# Mutating a minibinder against a fibronectin type III domain-containing protein

The target was a fibronectin type III domain-containing protein from Ignavibacteria.

Target sequence: MRILKYFFLVFFLLLLSNCSELIQTNGFSDDLNYRPNYPISETLQTPTLSFGIGIETGESFIHWTNVESVDFYELEKSYTEGFESSWLIFRGSEISFTEPGSLIRYYYRVRVIYNLSASKWSNIVHN

Starting binder: MKERYLVFYKDGDYREFNEFESKSDAIKYILETYKVSKSQLSKNKKTKAIYAKGNKRIYLYKFI

Predicted structure:
């Protein structure tokens, strides 16, 4: 049994607010334009990001490791690996995000916001 | 080197994630644990789930 299963099991109790799967990404874009400048905290744990594909359904599935101290996560999407042209696609307490699959290459990274500070960005994944 | 698959199960407010190293192990777990038949899978693509009946939803993802 992989350590990731234990981590998911512990975090499962925190997914009780898993209503985000019913919310389309375009429906939250206006709220996601609010981006305060958070100072970086070197002590905040950085999530590890994974990219997956829905079997038989084809959607993009972006998933990350749970962090103990979190007010919310911020998931960023970009046309470029350097994130020069990027935007926020998710803000919330969930550890996953889905959107329609795409033939256009996109890059993703996630961070923790806690007590008005931000963690470093996660590793970068792509479709 | 091994593949990673994730089964996400929802039943009303209940949520469960489990990870597997092969698609066949993930499917076996789904059939045995959630008491669904293989013929019931992949029937409802509108919900992005491989199974949807009543309050139950099952999602299967492959990490790349």

All structures and binding effects here were predicted by a model, not observed in experiments.

## Step 1: glutamate 3 to arginine, lysine 23 to glutamate, lysine 48 to asparagine

Binder Glu3 had no lasting contact, helical Lys23 formed a salt bridge with target Glu56, and loop residue Lys48 lay against target Glu59. Predicted association was disfavored relative to the parent (the best design so far, here the start). The variant could not be placed reliably. Losing positive charge beside target glutamates may have contributed.

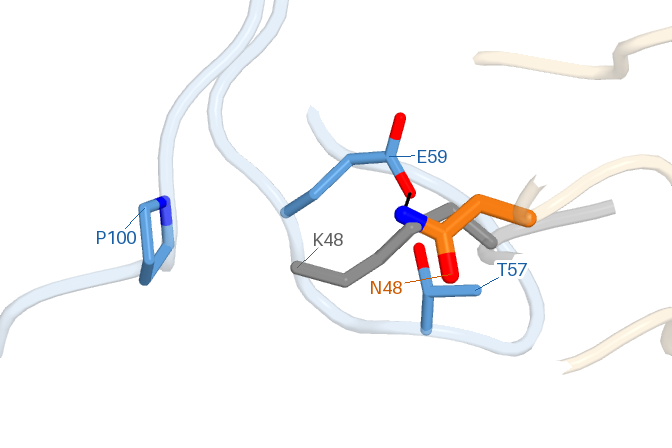
Lysine 48 to asparagine near target Thr57, Glu59 and Pro100, with the old side chain gray, the new orange and target residues blue. Each close-up shows one of several predicted models, with close polar atoms joined by dashes; the description keeps to bonds found in a majority of the models.

## Step 2: phenylalanine 17 to tryptophan

Phe17, in the binder's second strand, had no persistent contact. The binding outlook was likely negative. No dependable complex emerged, perhaps because the larger ring fitted poorly.

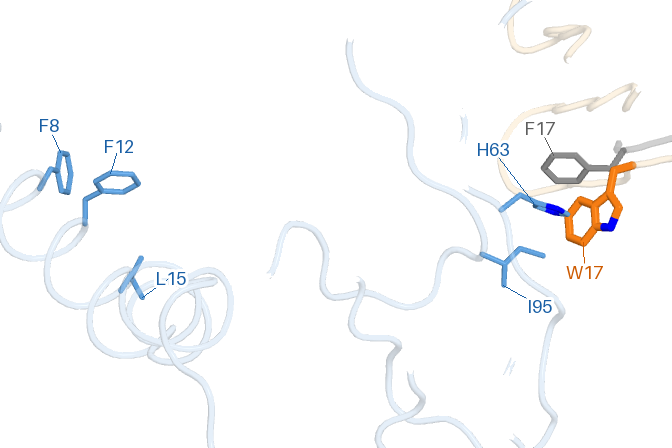
Phenylalanine 17 to tryptophan near target Phe8, Phe12, Leu15, His63 and Ile95.

## Step 3: glutamate 21 to glutamine, isoleucine 50 to valine, tyrosine 61 to methionine

Binder Glu21 had no regular partner, Ile50 grazed target Ile55, and Tyr61, in the fourth strand, covered target Ile53, Gly54, Glu59 and Phe61. Predicted binding got worse, and the placement became uncertain. Losing a flat ring over the glycine was one plausible cause.

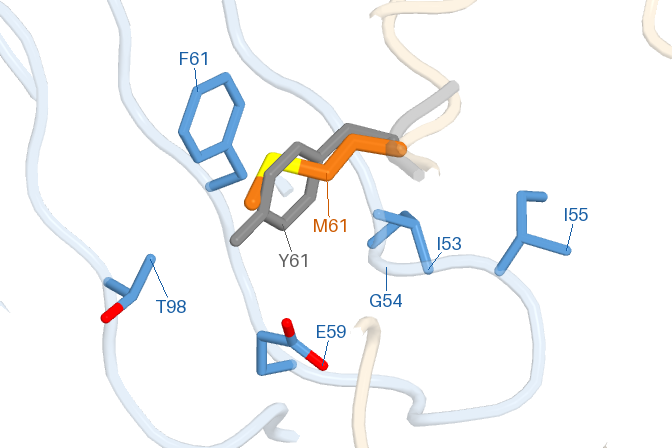
Tyrosine 61 to methionine, overlaid on the parent's pose, near target Ile53, Gly54, Glu59 and Phe61.

## Step 4: asparagine 18 to aspartate

The binder's second-strand Asn18 did not engage the target. The variant was predicted to bind about as well as the parent, which was kept. Asp18 also stayed clear, probably explaining the tolerance, while binder Lys48 reached target Thr57.

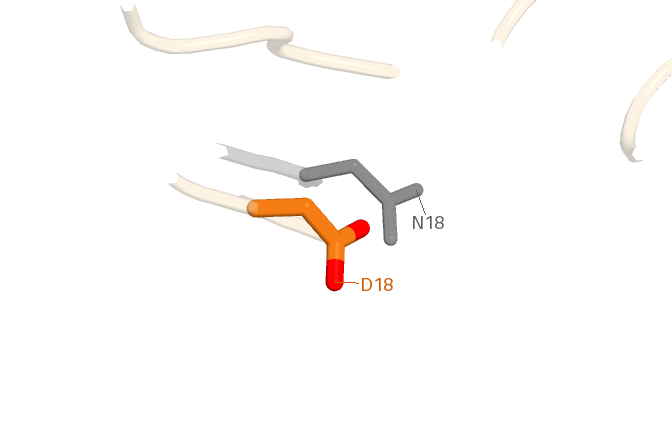
Asparagine 18 to aspartate, with no target residue close enough to draw.

## Step 5: lysine 45 to tyrosine

Binder loop residue Lys45 brushed target Glu56 and Thr57. Modelled association was on par with the parent, which stayed. Tyr45 only skimmed Glu56, suggesting a peripheral position, and binder Tyr61 gained a hydrogen bond to target Glu59.

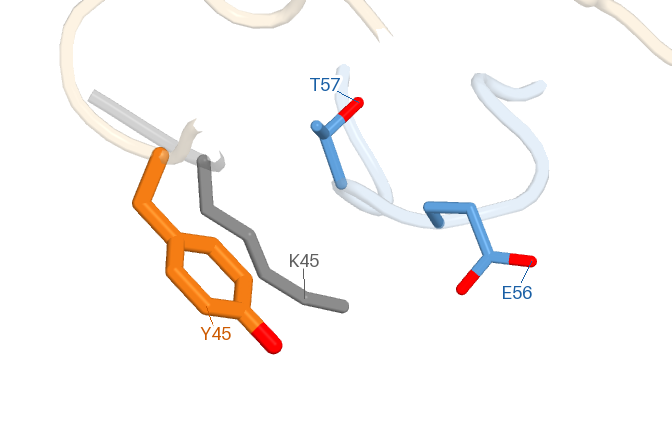
Lysine 45 to tyrosine near target Glu56 and Thr57.

## Step 6: arginine 15 to lysine, glutamate 19 to tyrosine

Neither second-strand residue held a contact with the target. The outlook for binding was likely negative. The model found no convincing arrangement, which the old contacts did not explain.

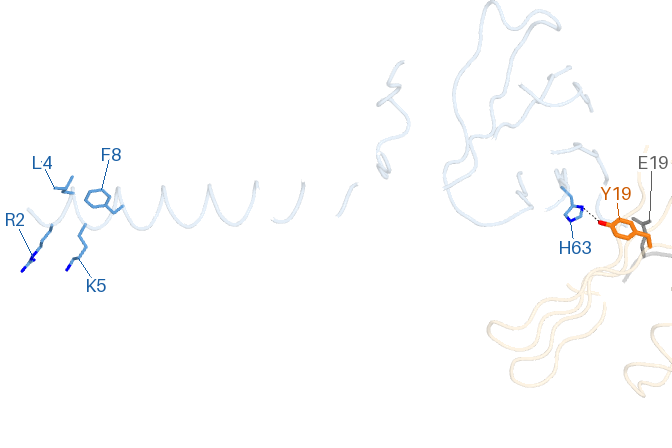
Glutamate 19 to tyrosine near target Arg2, Leu4, Lys5, Phe8 and His63.

## Step 7: glutamate 19 to aspartate, isoleucine 50 to leucine, tyrosine 59 to lysine

Of these binder strand residues, only Ile50 met the target, lightly, at Ile55. Computed binding worsened, leaving no trustworthy complex. Isoleucine and tyrosine suit strands, so their loss may have unsettled the binder's sheet.

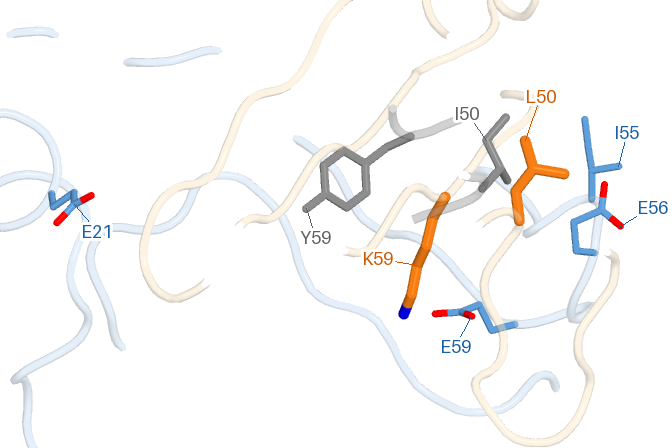
Isoleucine 50 to leucine and tyrosine 59 to lysine near target Glu21, Ile55, Glu56 and Glu59.

## Step 8: alanine 49 to glutamine

Ala49 sat in a binder loop without a lasting target contact. Glutamine was predicted to make the design bind worse. Its position on the target was unresolved, and the contacts offered no explanation.

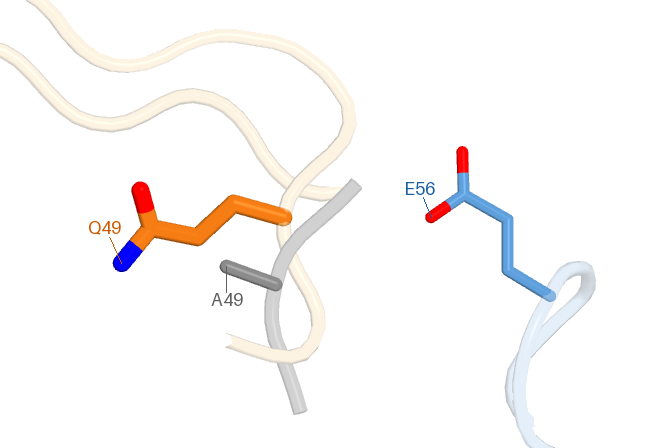
Alanine 49 to glutamine near target Glu56.

## Step 9: phenylalanine 17 to tyrosine

Binder Phe17 still lacked a stable partner. With tyrosine, predicted association was strongly favored, and this variant became the parent.

Tyr17 nestled against target His63, Ile95 and Ser96 and hydrogen-bonded to Ser96. Binder Leu6 also gained target His63, and Lys48 gained target Thr57. The added hydroxyl probably anchored the ring, whereas tryptophan had offered more bulk and different hydrogen-bonding geometry.

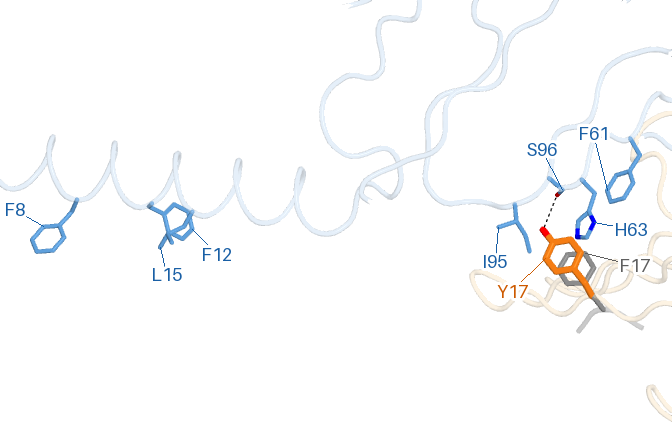
Phenylalanine 17 to tyrosine near target Phe61, His63, Ile95 and Ser96.

## Step 10: lysine 43 to asparagine, tyrosine 61 to leucine, phenylalanine 63 to serine

Binder Lys43 now formed a salt bridge with target Glu56, and Tyr61's contacts extended to target Thr98. Binder Phe63 covered target Ser50, Phe51, Phe61 and His63. The predicted outlook was strongly negative, with no reliable placement. Removing both rings probably stripped much of the interface's packing, although neither loss was tested alone.

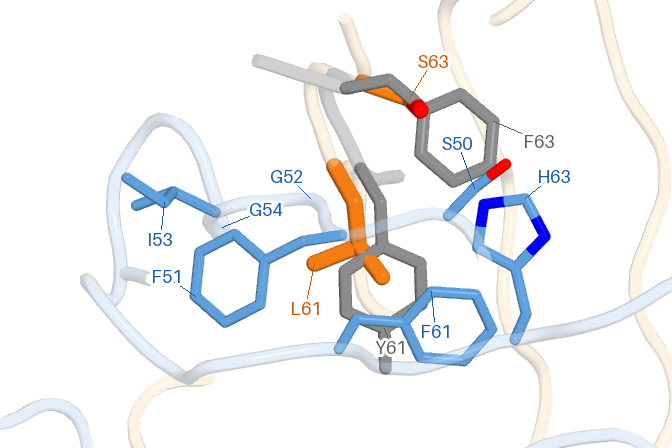
Tyrosine 61 to leucine and phenylalanine 63 to serine near target Ser50 through Gly54, Phe61 and His63.

## Step 11: arginine 4 to tyrosine, phenylalanine 8 to tyrosine, lysine 62 to leucine

Binder Arg4 hydrogen-bonded to target Ser50, and Phe8 grazed target Ser96. Binder Lys62 paired backbones with target Ile53 and leaned on Ile55. Predicted binding got much worse, and no credible complex formed. Leucine can make the same backbone bonds, so side-chain changes, perhaps the loss of Arg4, seemed likelier causes.

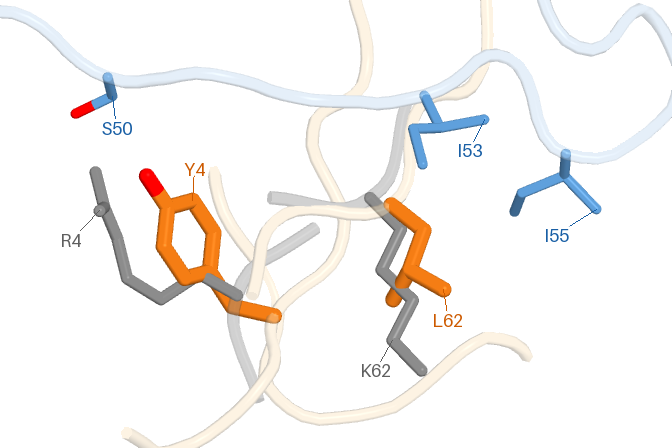
Lysine 62 to leucine and arginine 4 to tyrosine near target Ser50, Ile53 and Ile55.

## Step 12: tyrosine 5 to valine

Tyr5, in the binder's first strand, rested against target Ile55. Valine made the design bind worse in the model. Val5 still touched Ile55, which binder Lys23 now also reached. Binder Ile64 gained contact with target Ile53, while Lys48 lost target Thr57. The smaller side chain probably covered Ile55 less well.

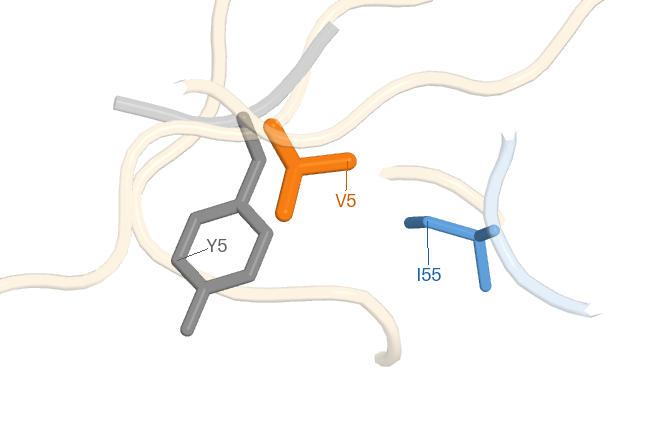
Tyrosine 5 to valine beside target Ile55.

## Step 13: tyrosine 5 to valine, tyrosine 61 to lysine

Binder Tyr5 contacted target Ile55, and Tyr61 spanned the patch around target Gly54. Computed association was strongly disfavored, with no settled placement. The decline exceeded that for Val5 alone, suggesting that flexible, charged lysine was a poor substitute for the ring at 61.

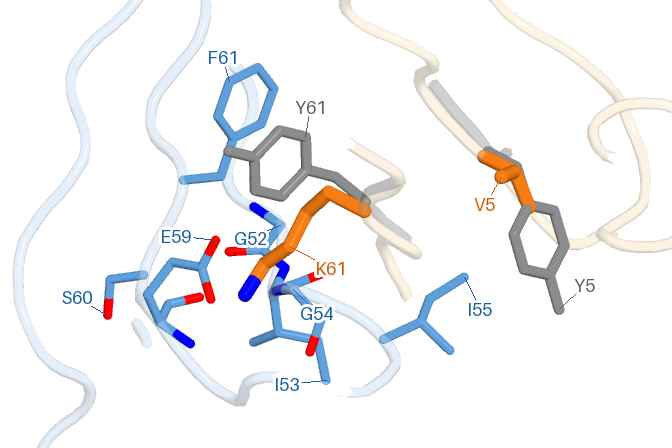
Tyrosine 61 to lysine and tyrosine 5 to valine, overlaid on the parent's pose, near target Ile53, Gly54, Ile55, Glu59 and Phe61.

## Step 14: lysine 43 to proline

Binder loop residue Lys43 lay against target Glu56 and formed a salt bridge with it. The binding outlook was likely positive, and the mutation was carried forward. Pro43 kept the contact without the charge pair. Stiffening the loop may have been worth more than that salt bridge.

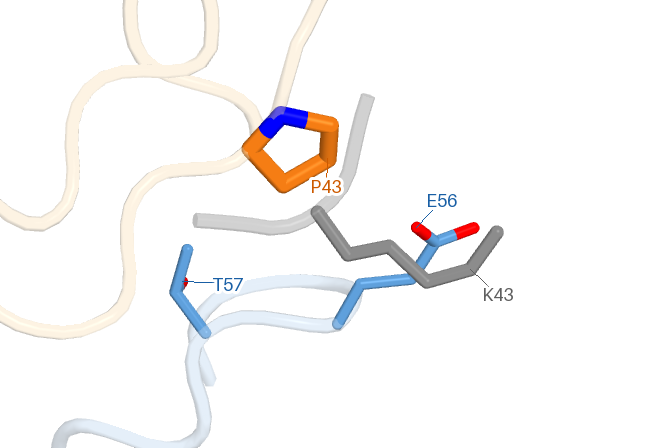
Lysine 43 to proline near target Glu56 and Thr57.

## Step 15: tyrosine 5 to phenylalanine, tyrosine 9 to valine

In the binder's first strand, Tyr5 met target Ile55, while Tyr9 had no regular partner. Predicted binding got better, and both mutations were retained. Phe5 stayed against Ile55, Val9 stayed clear, and binder Lys45 gained a hydrogen bond to the backbone of target Glu56. Position 5 seemed to need its ring more than its hydroxyl, though either mutation could have supplied the gain.

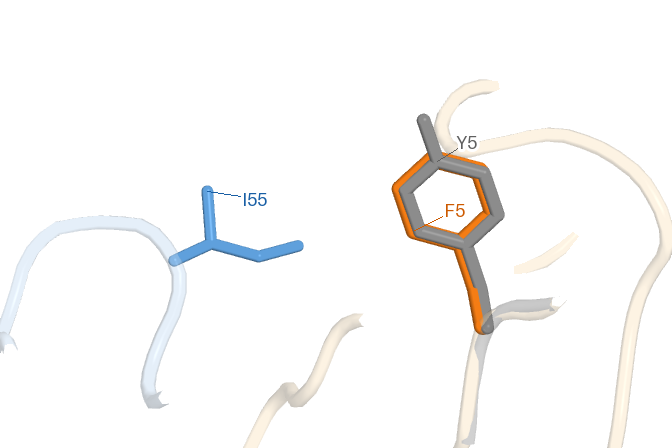
Tyrosine 5 to phenylalanine beside target Ile55.

## Step 16: tyrosine 17 to histidine, asparagine 44 to arginine, isoleucine 64 to tyrosine

Binder Tyr17 hydrogen-bonded to target Ser96 amid Phe61, His63 and Ile95, and Asn44 brushed target Thr57. The binder's terminal Ile64 paired backbones with target Phe51 and touched Ile53. The variant was predicted to bind far worse and could not be positioned with confidence. Histidine may have been too short to reach Ser96, but the other mutations could also have contributed.

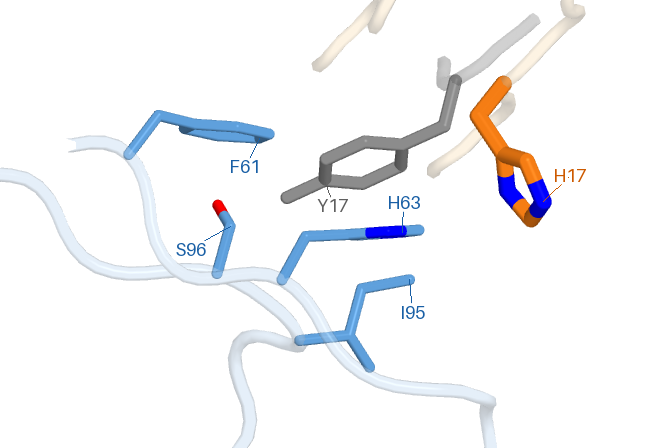
Tyrosine 17 to histidine near target Phe61, His63, Ile95 and Ser96.

## Step 17: phenylalanine 8 to leucine, leucine 31 to methionine, lysine 53 to histidine

Binder Phe8 skimmed target Phe61 and Ser96, while helical Leu31 and third-strand Lys53 made no lasting contact. Modelled association was favored, and this variant became the parent.

Leu8 kept the light contacts, and Met31 and His53 stayed clear. Binder Tyr61 picked up target Thr98 but lost a hydrogen bond to Glu59, and Ile64 lost target Ile53. These shifts did not clearly explain the gain.

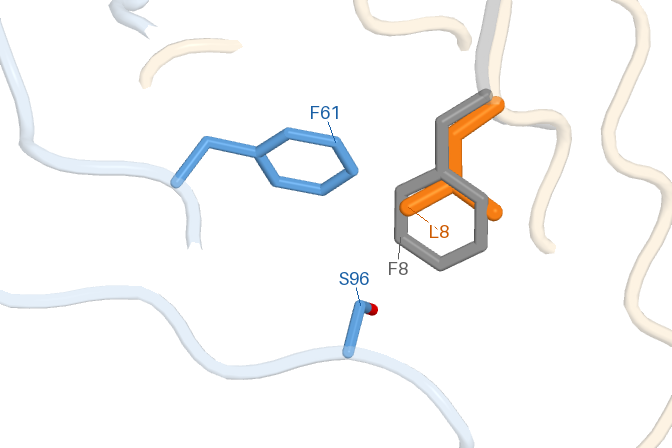
Phenylalanine 8 to leucine near target Phe61 and Ser96.

## Step 18: histidine 53 to lysine

Binder His53 did not engage the target. The outlook for this reversal was likely neutral, so histidine stayed. Lys53 also made no persistent contact, suggesting that the previous gain came from Leu8, Met31 or both.

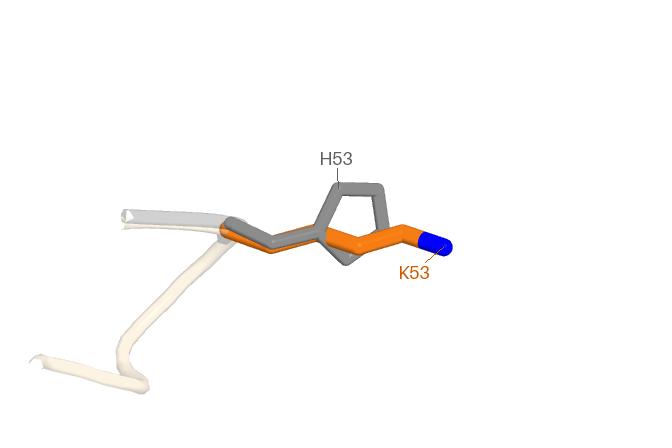
Histidine 53 to lysine, with no target residue close enough to draw.

## The final design and what the target wants

The best design came from step 17, carrying Phe5, Leu8, Val9, Tyr17, Met31, Pro43 and His53. It was predicted to bind far better than the start, with a confidently modelled interface.

Final binder: MKERFLVLVKDGDYREYNEFESKSDAIKYIMETYKVSKSQLSPNKKTKAIYAHGNKRIYLYKFI

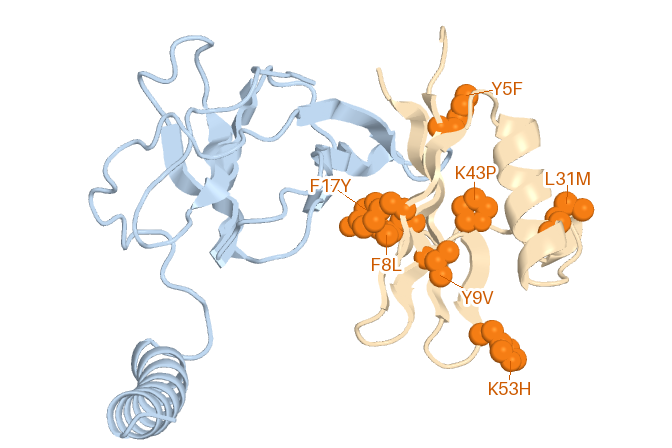
The final complex, with the target pale blue, the binder pale orange and side chains that differ from the start as orange spheres.

The predictions favored a binder strand, Leu60 through Ile64, pairing backbones with target Ile55, Ile53 and Phe51. Aromatic side chains covered the adjoining surface: binder Tyr61 over target Gly54 and Phe61, Phe63 against target Phe61 and His63, and Phe5 against target Ile55. The clearest single preference was tyrosine at binder position 17, hydrogen-bonded to target Ser96.

Around this core, the favored design set Leu6 against target Phe61 and His63 and Arg4 by target Ser50. Its positive side chains Arg15, Lys23 and Lys48 met target Glu94, Glu56 and Glu59, respectively, although proline was preferred to lysine at 43.

The predictions argued against tryptophan at binder position 17, valine at 5 and glutamine at 49. They also disfavored replacing the rings at 61 and 63 or the lysines at 23 and 48, though that evidence came only from combined mutations.